The target is a UVR domain-containing protein from Halobacteriales.

Target sequence: MARDYPKEAPAGVPPEDRERARELQHELVVLKARLESATFDQQEAYRRAIRDRREELRSLVETDT

Starting nanobody sequence: QVQLVESGGGLVQPGGSLRLSCAASGSTSGILLIGWYRQAPGEQRESVASMTSGGKTSYADSVKGRFTISRDNAKNTVALQMNSLKPEDTAVYYCHAFALVGSVWDDYWGQGTQVTVSS

Structure prediction before any mutation:
Amino acid sequence: MARDYPKEAPAGVPPEDRERARELQHELVVLKARLESATFDQQEAYRRAIRDRREELRSLVETDT
Amino acid sequence: QVQLVESGGGLVQPGGSLRLSCAASGSTSGILLIGWYRQAPGEQRESVASMTSGGKTSYADSVKGRFTISRDNAKNTVALQMNSLKPEDTAVYYCHAFALVGSVWDDYWGQGTQVTVSS
């Protein structure tokens, strides 16, 4: 059925960043699906995009690793 | 952490065959893409073949029809069947995985296995 789109930001994201965090989560879902169906030539670009979005999302979370 | 270990490299004559194997261990459930790269001395590492978690395969034009990537029943091992080998296939072959481990997507690499095609 239809893809779930997160309505809630990840835990630990300040209120001012929650809309951006939800956007990043959605983009990651889309990018993962694109990578799984990508031709060989497209794969590196999708991997980079996934890493960049995950890194930005992590930077919005206040909890240290 | 994902650990990748290649095996099956060696010396072979032109027109011969080799089968490379890559054993994956550690946090392997998050692997989205696994495959093979190769690097000849003084050259940049180049993509050879890949397989997605859904089983879709992709190949470099230079190896299409000669190389076949496959996954065995354990799903922790990926193989590269290399037929009709040419001297230009000489390189170190690396297993590669793109995986989510914890909350981080990253690339993981093996140590490499040497393939030499020479008469």

All structures and binding outcomes here are computed predictions rather than measurements.

The first candidate changes the binder's leucine 33 to histidine, lysine 56 to tyrosine and serine 103 to lysine. In summary, predicted binding moves sharply downward. In the starting design, Leu33 rests against target Gln43, Lys56 hydrogen-bonds to the backbone of target Ser37 and Ala38, and the backbone of Ser103 hydrogen-bonds to target Arg54. The variant cannot be placed reliably on the target, so its contacts are unknown, and no single mutation can be blamed. The start remains the working design.

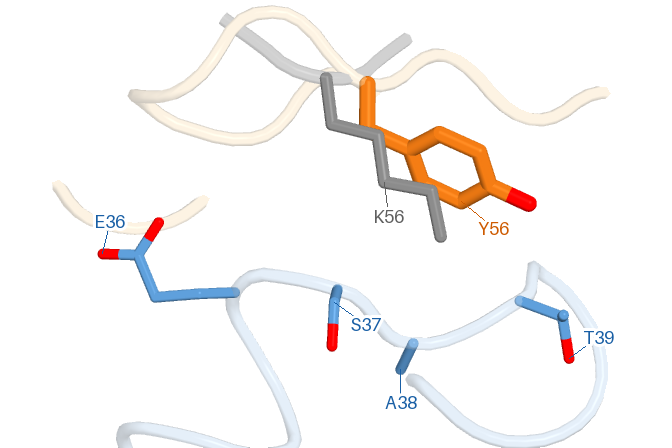
Lysine 56 to tyrosine, with the old side chain in gray, the new one in orange, and target Glu36, Ser37, Ala38 and Thr39 in blue. These views use one predicted model apiece and draw its polar contacts as dashes; the text counts only contacts that most of the models share.

Next comes the variant with phenylalanine 98 to leucine, in CDR3. The computed verdict is a greatly impaired binder. Phe98 lies against target Leu35, Arg47 and Ile50, all on helices, whereas the leucine version has no dependable binding position. Leucine is still hydrophobic, so the patch probably needs the size or flat shape of the ring.

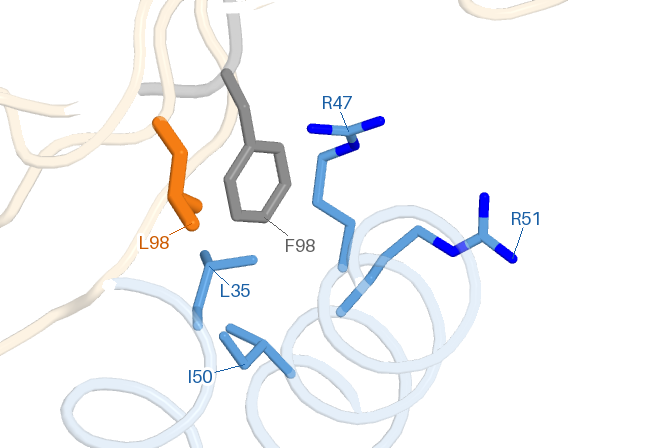
Phenylalanine 98 to leucine, near target Leu35, Arg47, Ile50 and Arg51.

If leucine 32 to isoleucine, threonine 52 to asparagine and leucine 100 to methionine are introduced, the prediction is impaired binding. Binder Leu32 nestles against target Lys32, Leu35 and Glu36, binder Thr52 also meets that glutamate, and binder Leu100 only grazes target Arg54. The new arrangement is uncertain. Even modest changes of shape may disturb a close fit, although their separate effects are unknown.

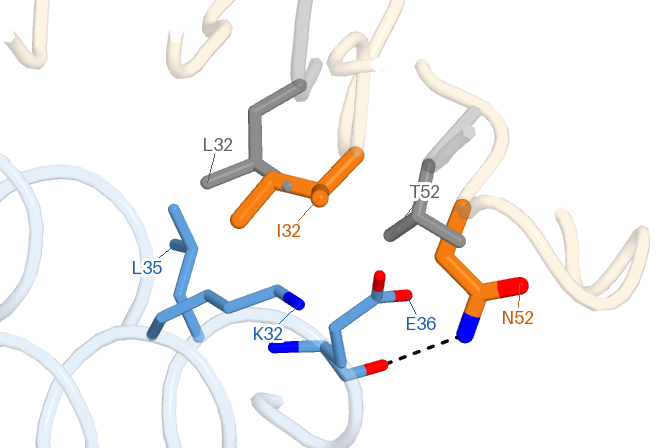
Leucine 32 to isoleucine and threonine 52 to asparagine, with target Lys32, Leu35 and Glu36.

Pairing phenylalanine 98 to leucine with tryptophan 105 to glutamate is likely a major setback for predicted binding. Trp105 covers target Ile50 and Arg54, sharing the isoleucine with binder Phe98. A glutamate could in principle pair with the arginine, but no convincing complex emerges. Since the leucine is damaging alone, we learn only that glutamate does not rescue it.

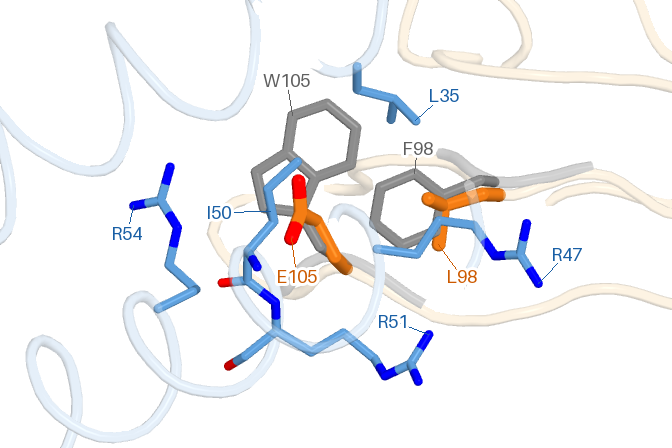
Tryptophan 105 to glutamate and phenylalanine 98 to leucine, overlaid on the earlier pose near target Arg47, Ile50 and Arg54.

Under serine 50 to aspartate and valine 104 to threonine, the interface is expected to become weaker. Ser50, in CDR2, touches target Phe40 and hydrogen-bonds to target Gln43, while binder Val104 only brushes target Arg54. The variant's contacts are unresolved. A charge beside an aromatic ring may be costly to strip of water, though the threonine could also contribute.

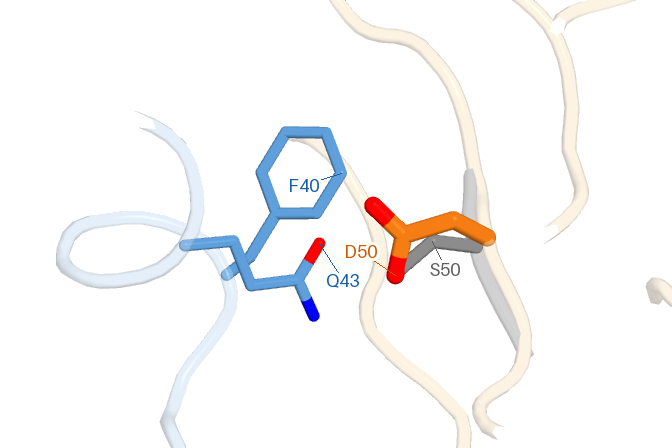
Serine 50 to aspartate, overlaid on the earlier pose beside target Phe40 and Gln43.

For serine 50 to lysine alone, the direction of predicted binding is steeply downward. A small hydroxyl side chain that reaches target Gln43 gives way to a long, positive one, and the model no longer settles on a binding position. A reasonable inference is that the space beside target Phe40 tolerates bulk or charge poorly.

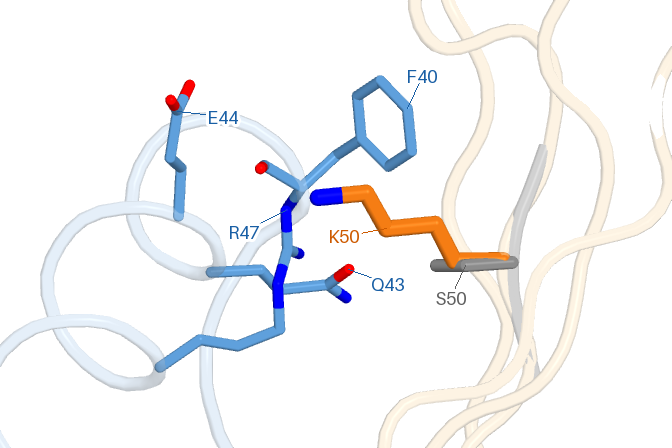
Serine 50 to lysine, overlaid on the earlier pose with target Phe40, Gln43, Glu44 and Arg47.

Take the candidate with serine 50 to tyrosine and leucine 100 to tryptophan. The modelled verdict is a severely impaired binder. Large rings replace both the serine beside target Phe40 and Gln43 and the leucine skimming target Arg54, and no trustworthy placement results. The tryptophan's share is unknown, but the aspartate, lysine and tyrosine candidates together suggest that binder position 50 prefers something small and neutral.

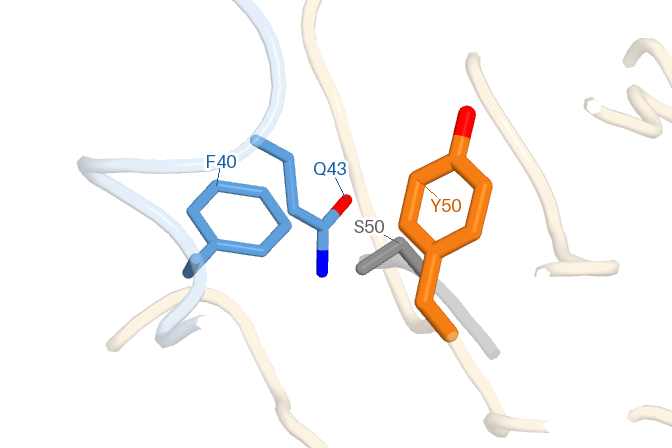
Serine 50 to tyrosine, beside target Phe40 and Gln43.

If glycine 54 to serine and serine 58 to glutamine are introduced in CDR2, the predicted verdict is a large improvement. Gly54 has no steady contact, whereas Ser54 hydrogen-bonds to target Glu36. Binder Ser58 touches target Phe40; the longer glutamine keeps that contact, lies against target Thr39 and hydrogen-bonds to the backbone of target Ala38, in a loop.

Elsewhere, binder Thr52 gains a hydrogen bond to target Glu36, binder Leu32 loses its packing against that glutamate, and binder Lys56 gives up its bond to target Ala38. A hydroxyl suits a carboxylate, and an amide suits exposed loop backbone, so either mutation or both may be responsible. Both enter the working design.

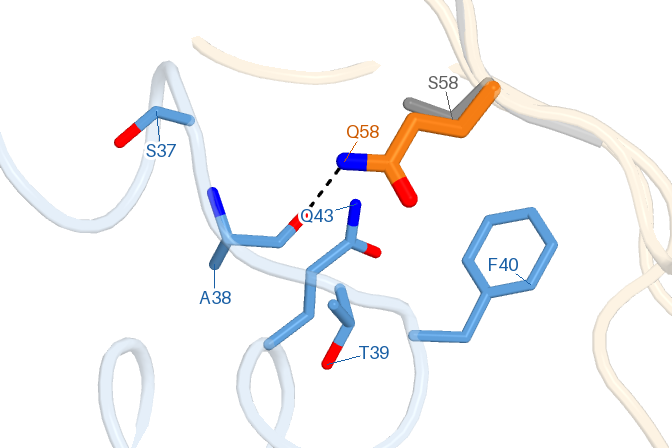
Serine 58 to glutamine, with the old binder overlaid on the new pose near target Ala38, Thr39 and Phe40.

Combining lysine 56 to arginine, phenylalanine 98 to leucine and tryptophan 105 to tyrosine is likely a heavy setback, by computation. In the working design, Lys56 only skims target Glu36 and Ser37, while the binder's Phe98 and Trp105 together cover target Lys32, Leu35, Arg47, Ile50, Arg51 and Arg54. With both aromatic side chains replaced by smaller ones, the complex is poorly defined. The leucine, already harmful alone, may be explanation enough.

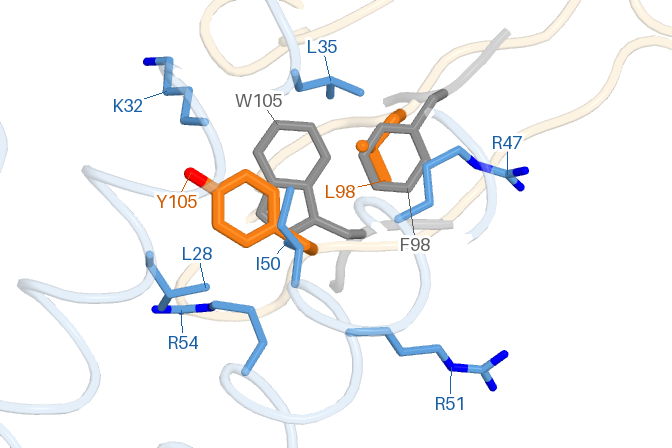
Tryptophan 105 to tyrosine and phenylalanine 98 to leucine, with target residues including Lys32, Leu35, Arg47, Ile50 and Arg54.

Under isoleucine 34 to valine, serine 53 to lysine and lysine 56 to glutamine, the modelled interface becomes stronger. Binder position 34 has no steady target contact before or after, position 53 loses a faint touch on target Glu36, and position 56 stays marginal, now grazing only that glutamate. These contacts do not explain the gain. All three mutations are carried forward.

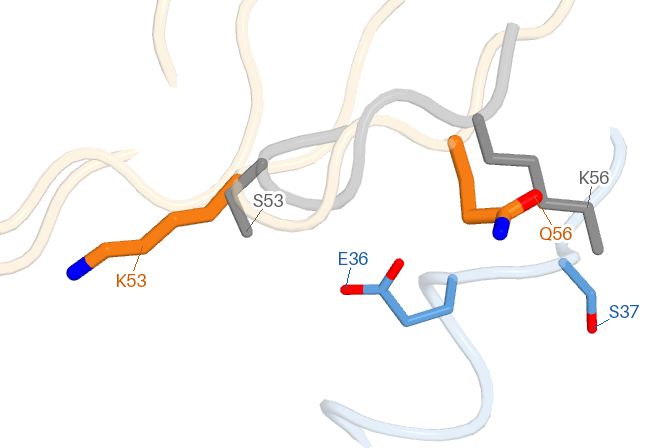
Lysine 56 to glutamine and serine 53 to lysine, near target Glu36 and Ser37.

For threonine 28 to isoleucine, in CDR1, the direction of predicted binding is upward. Neither residue makes lasting contact with the target, but hydrogen bonds appear elsewhere: from the backbones of binder Lys53 and Ser54 to target Glu36, and from binder Gln58 to the backbone of target Phe40. The effect is presumably indirect, perhaps a small change in how the loops sit. Ile28 joins the working design.

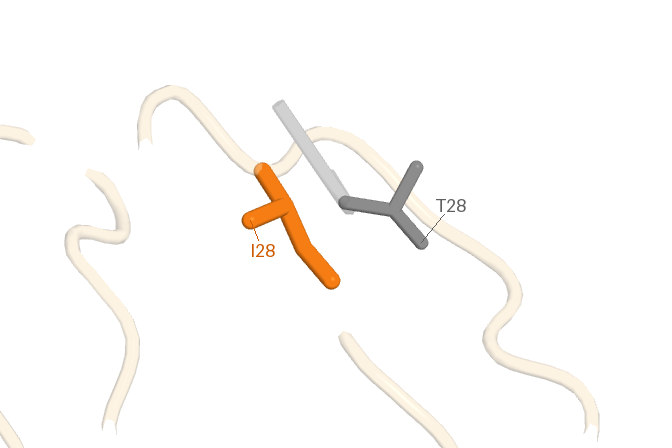
Threonine 28 to isoleucine, with no target residue close enough to be drawn.

Consider the variant with leucine 32 to tyrosine, serine 103 to threonine and aspartate 106 to leucine. The computed verdict is a badly impaired binder. Beforehand, binder Leu32 fits against target Lys32, Leu35 and Ile50, the binder's Ser103 backbone bonds to target Arg54, and its Asp106 forms a salt bridge with target Arg51. Afterward, no placement is reliable. Crowding by tyrosine and loss of the charge pair are both plausible causes.

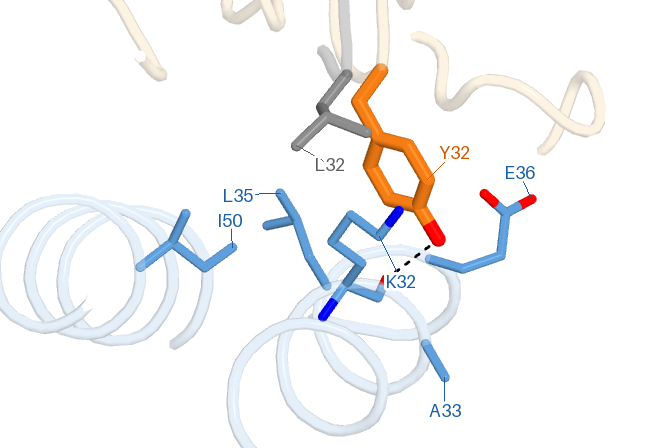
Leucine 32 to tyrosine, among target Lys32, Ala33, Leu35, Glu36 and Ile50.

If glutamine 58 to methionine and aspartate 107 to phenylalanine are introduced, severe impairment of binding is expected. Gln58 hydrogen-bonds to the backbone of target Ala38 and Phe40, and binder Asp107 forms salt bridges with target Arg47 and Arg51. The variant's position is uncertain, but neither nonpolar replacement can reproduce those bonds, which may account for the loss.

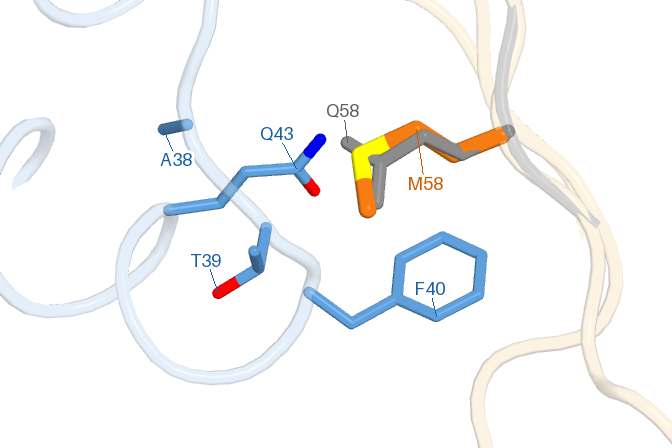
Glutamine 58 to methionine, overlaid on the earlier pose with target Ala38, Thr39, Phe40 and Gln43.

Phenylalanine 98 to methionine is likely a large setback for modelled binding. Methionine meets target Arg47 and Ile50 just as phenylalanine does, and binder Leu33 even gains contact with that arginine, so the contacts alone do not account for the drop. Taken with the leucine result, it suggests that a rigid aromatic face supplies something these other hydrophobic side chains lack.

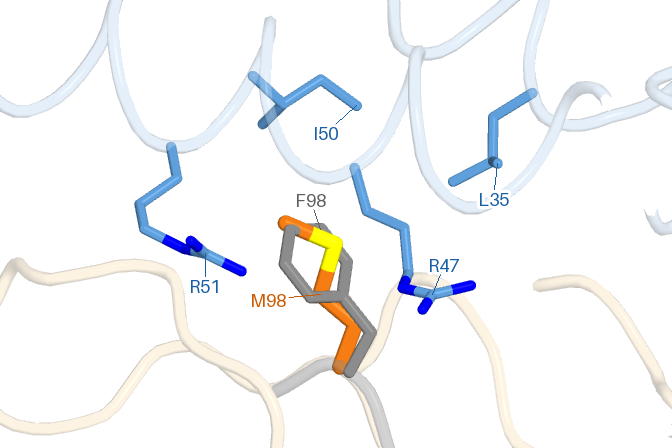
Phenylalanine 98 to methionine, near target Leu35, Arg47, Ile50 and Arg51.

Under aspartate 107 to alanine, the interface is predicted to become much weaker. Asp107 lies against target Arg47 and pairs its charge with both that residue and target Arg51. Alanine removes the carboxylate without adding bulk, and the binder no longer finds a clear position. Because this mutation stands alone, it is good evidence that the acidic group matters.

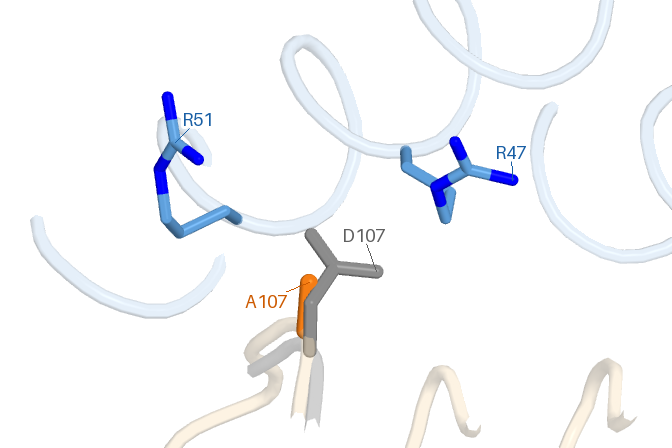
Aspartate 107 to alanine, beside target Arg47 and Arg51.

For serine 50 to tyrosine, serine 103 to threonine and aspartate 106 to phenylalanine, computed binding heads far downward. The original residues bond to target Gln43, Arg54 and Arg51, respectively. In the variant the binder shifts on the target, and none of the replacements holds a steady contact. This fits the idea of limited room at position 50, although the lost salt bridge may matter too.

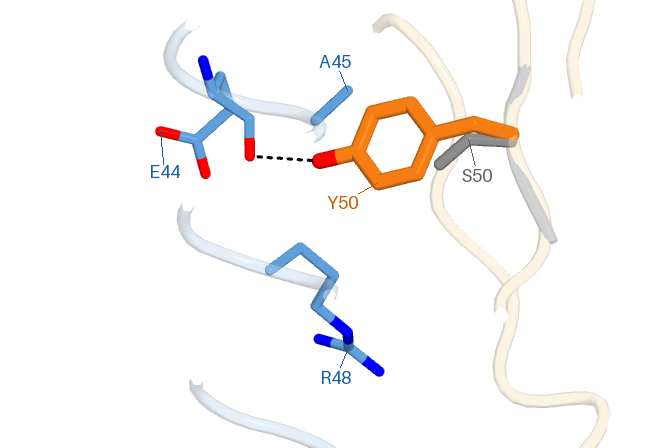
Serine 50 to tyrosine, with the old binder overlaid on the new pose near target Glu44, Ala45 and Arg48.

Now take phenylalanine 98 to glutamine with aspartate 106 to tryptophan. The predicted verdict is a greatly impaired binder. The candidate gives up both the ring against target Arg47 and Ile50 and the charge paired with target Arg51, and its own contacts cannot be assigned. Either loss could contribute.

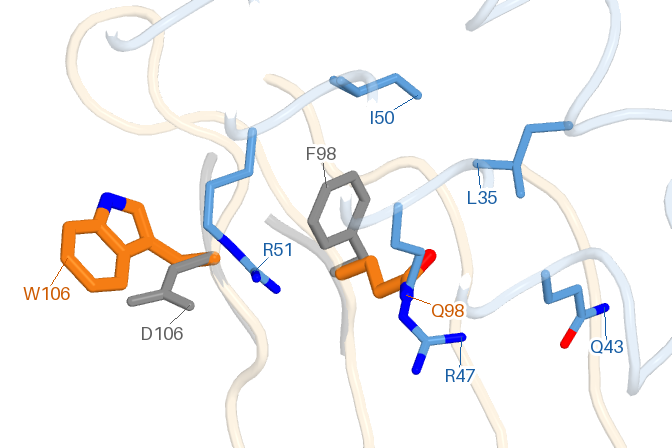
Phenylalanine 98 to glutamine and aspartate 106 to tryptophan, overlaid on the earlier pose near target Arg47, Ile50 and Arg51.

If serine 103 to tryptophan is introduced, the prediction is essentially no change in binding. The backbone hydrogen bond to target Arg54 survives, and the new ring lies against target Arg54, Arg58 and Val61. This position appears to contribute mainly through its backbone, and extra contact need not bring extra benefit. The working design keeps serine.

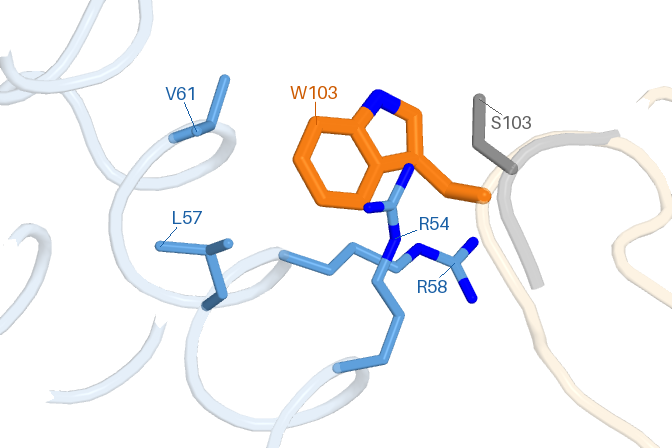
Serine 103 to tryptophan, with target Arg54, Leu57, Arg58 and Val61.

The best design overall carries threonine 28 to isoleucine, isoleucine 34 to valine, serine 53 to lysine, glycine 54 to serine, lysine 56 to glutamine and serine 58 to glutamine. It is predicted to bind far better than the start, and its interface is modelled with confidence.

Final sequence: QVQLVESGGGLVQPGGSLRLSCAASGSISGILLVGWYRQAPGEQRESVASMTKSGQTQYADSVKGRFTISRDNAKNTVALQMNSLKPEDTAVYYCHAFALVGSVWDDYWGQGTQVTVSS

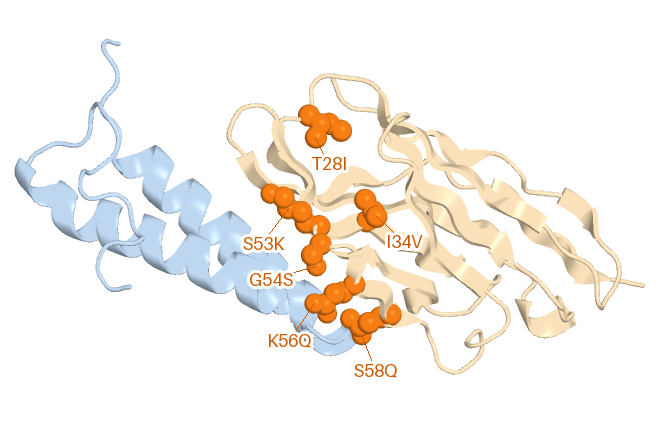
The whole final complex, with the target in pale blue, the binder in pale orange and the side chains that differ from the start as orange spheres.

Against this target, the predictions favor a CDR3 that combines aromatic and acidic side chains. Binder Phe98 and Trp105 cover target Ile50 and nearby basic residues, while binder Asp107 pairs with target Arg47 and Arg51, and binder Asp106 with the latter. Single mutations support the need for Phe98 and Asp107; the case for Trp105 and Asp106 rests on contacts and combined changes. The same caution applies to the binder's Leu32 and Leu33, which provide hydrophobic contact around target Leu35.

In CDR2, the predictions favor neutral hydrogen-bonding side chains: a small serine at 50 for target Gln43, hydroxyls at 52 and 54 for target Glu36, and glutamine at 58 for the target backbone at Ala38 and Phe40. Binder Ile28 seems to help indirectly, and Val34, Lys53 and Gln56 are supported only as a group.

The changes to avoid, on these predictions, are adding bulk or charge at binder position 50, trading the ring at 98 for a nonaromatic side chain, and removing the acids that face the target's arginines. Position 103 has room for tryptophan, but filling that room brings no predicted gain.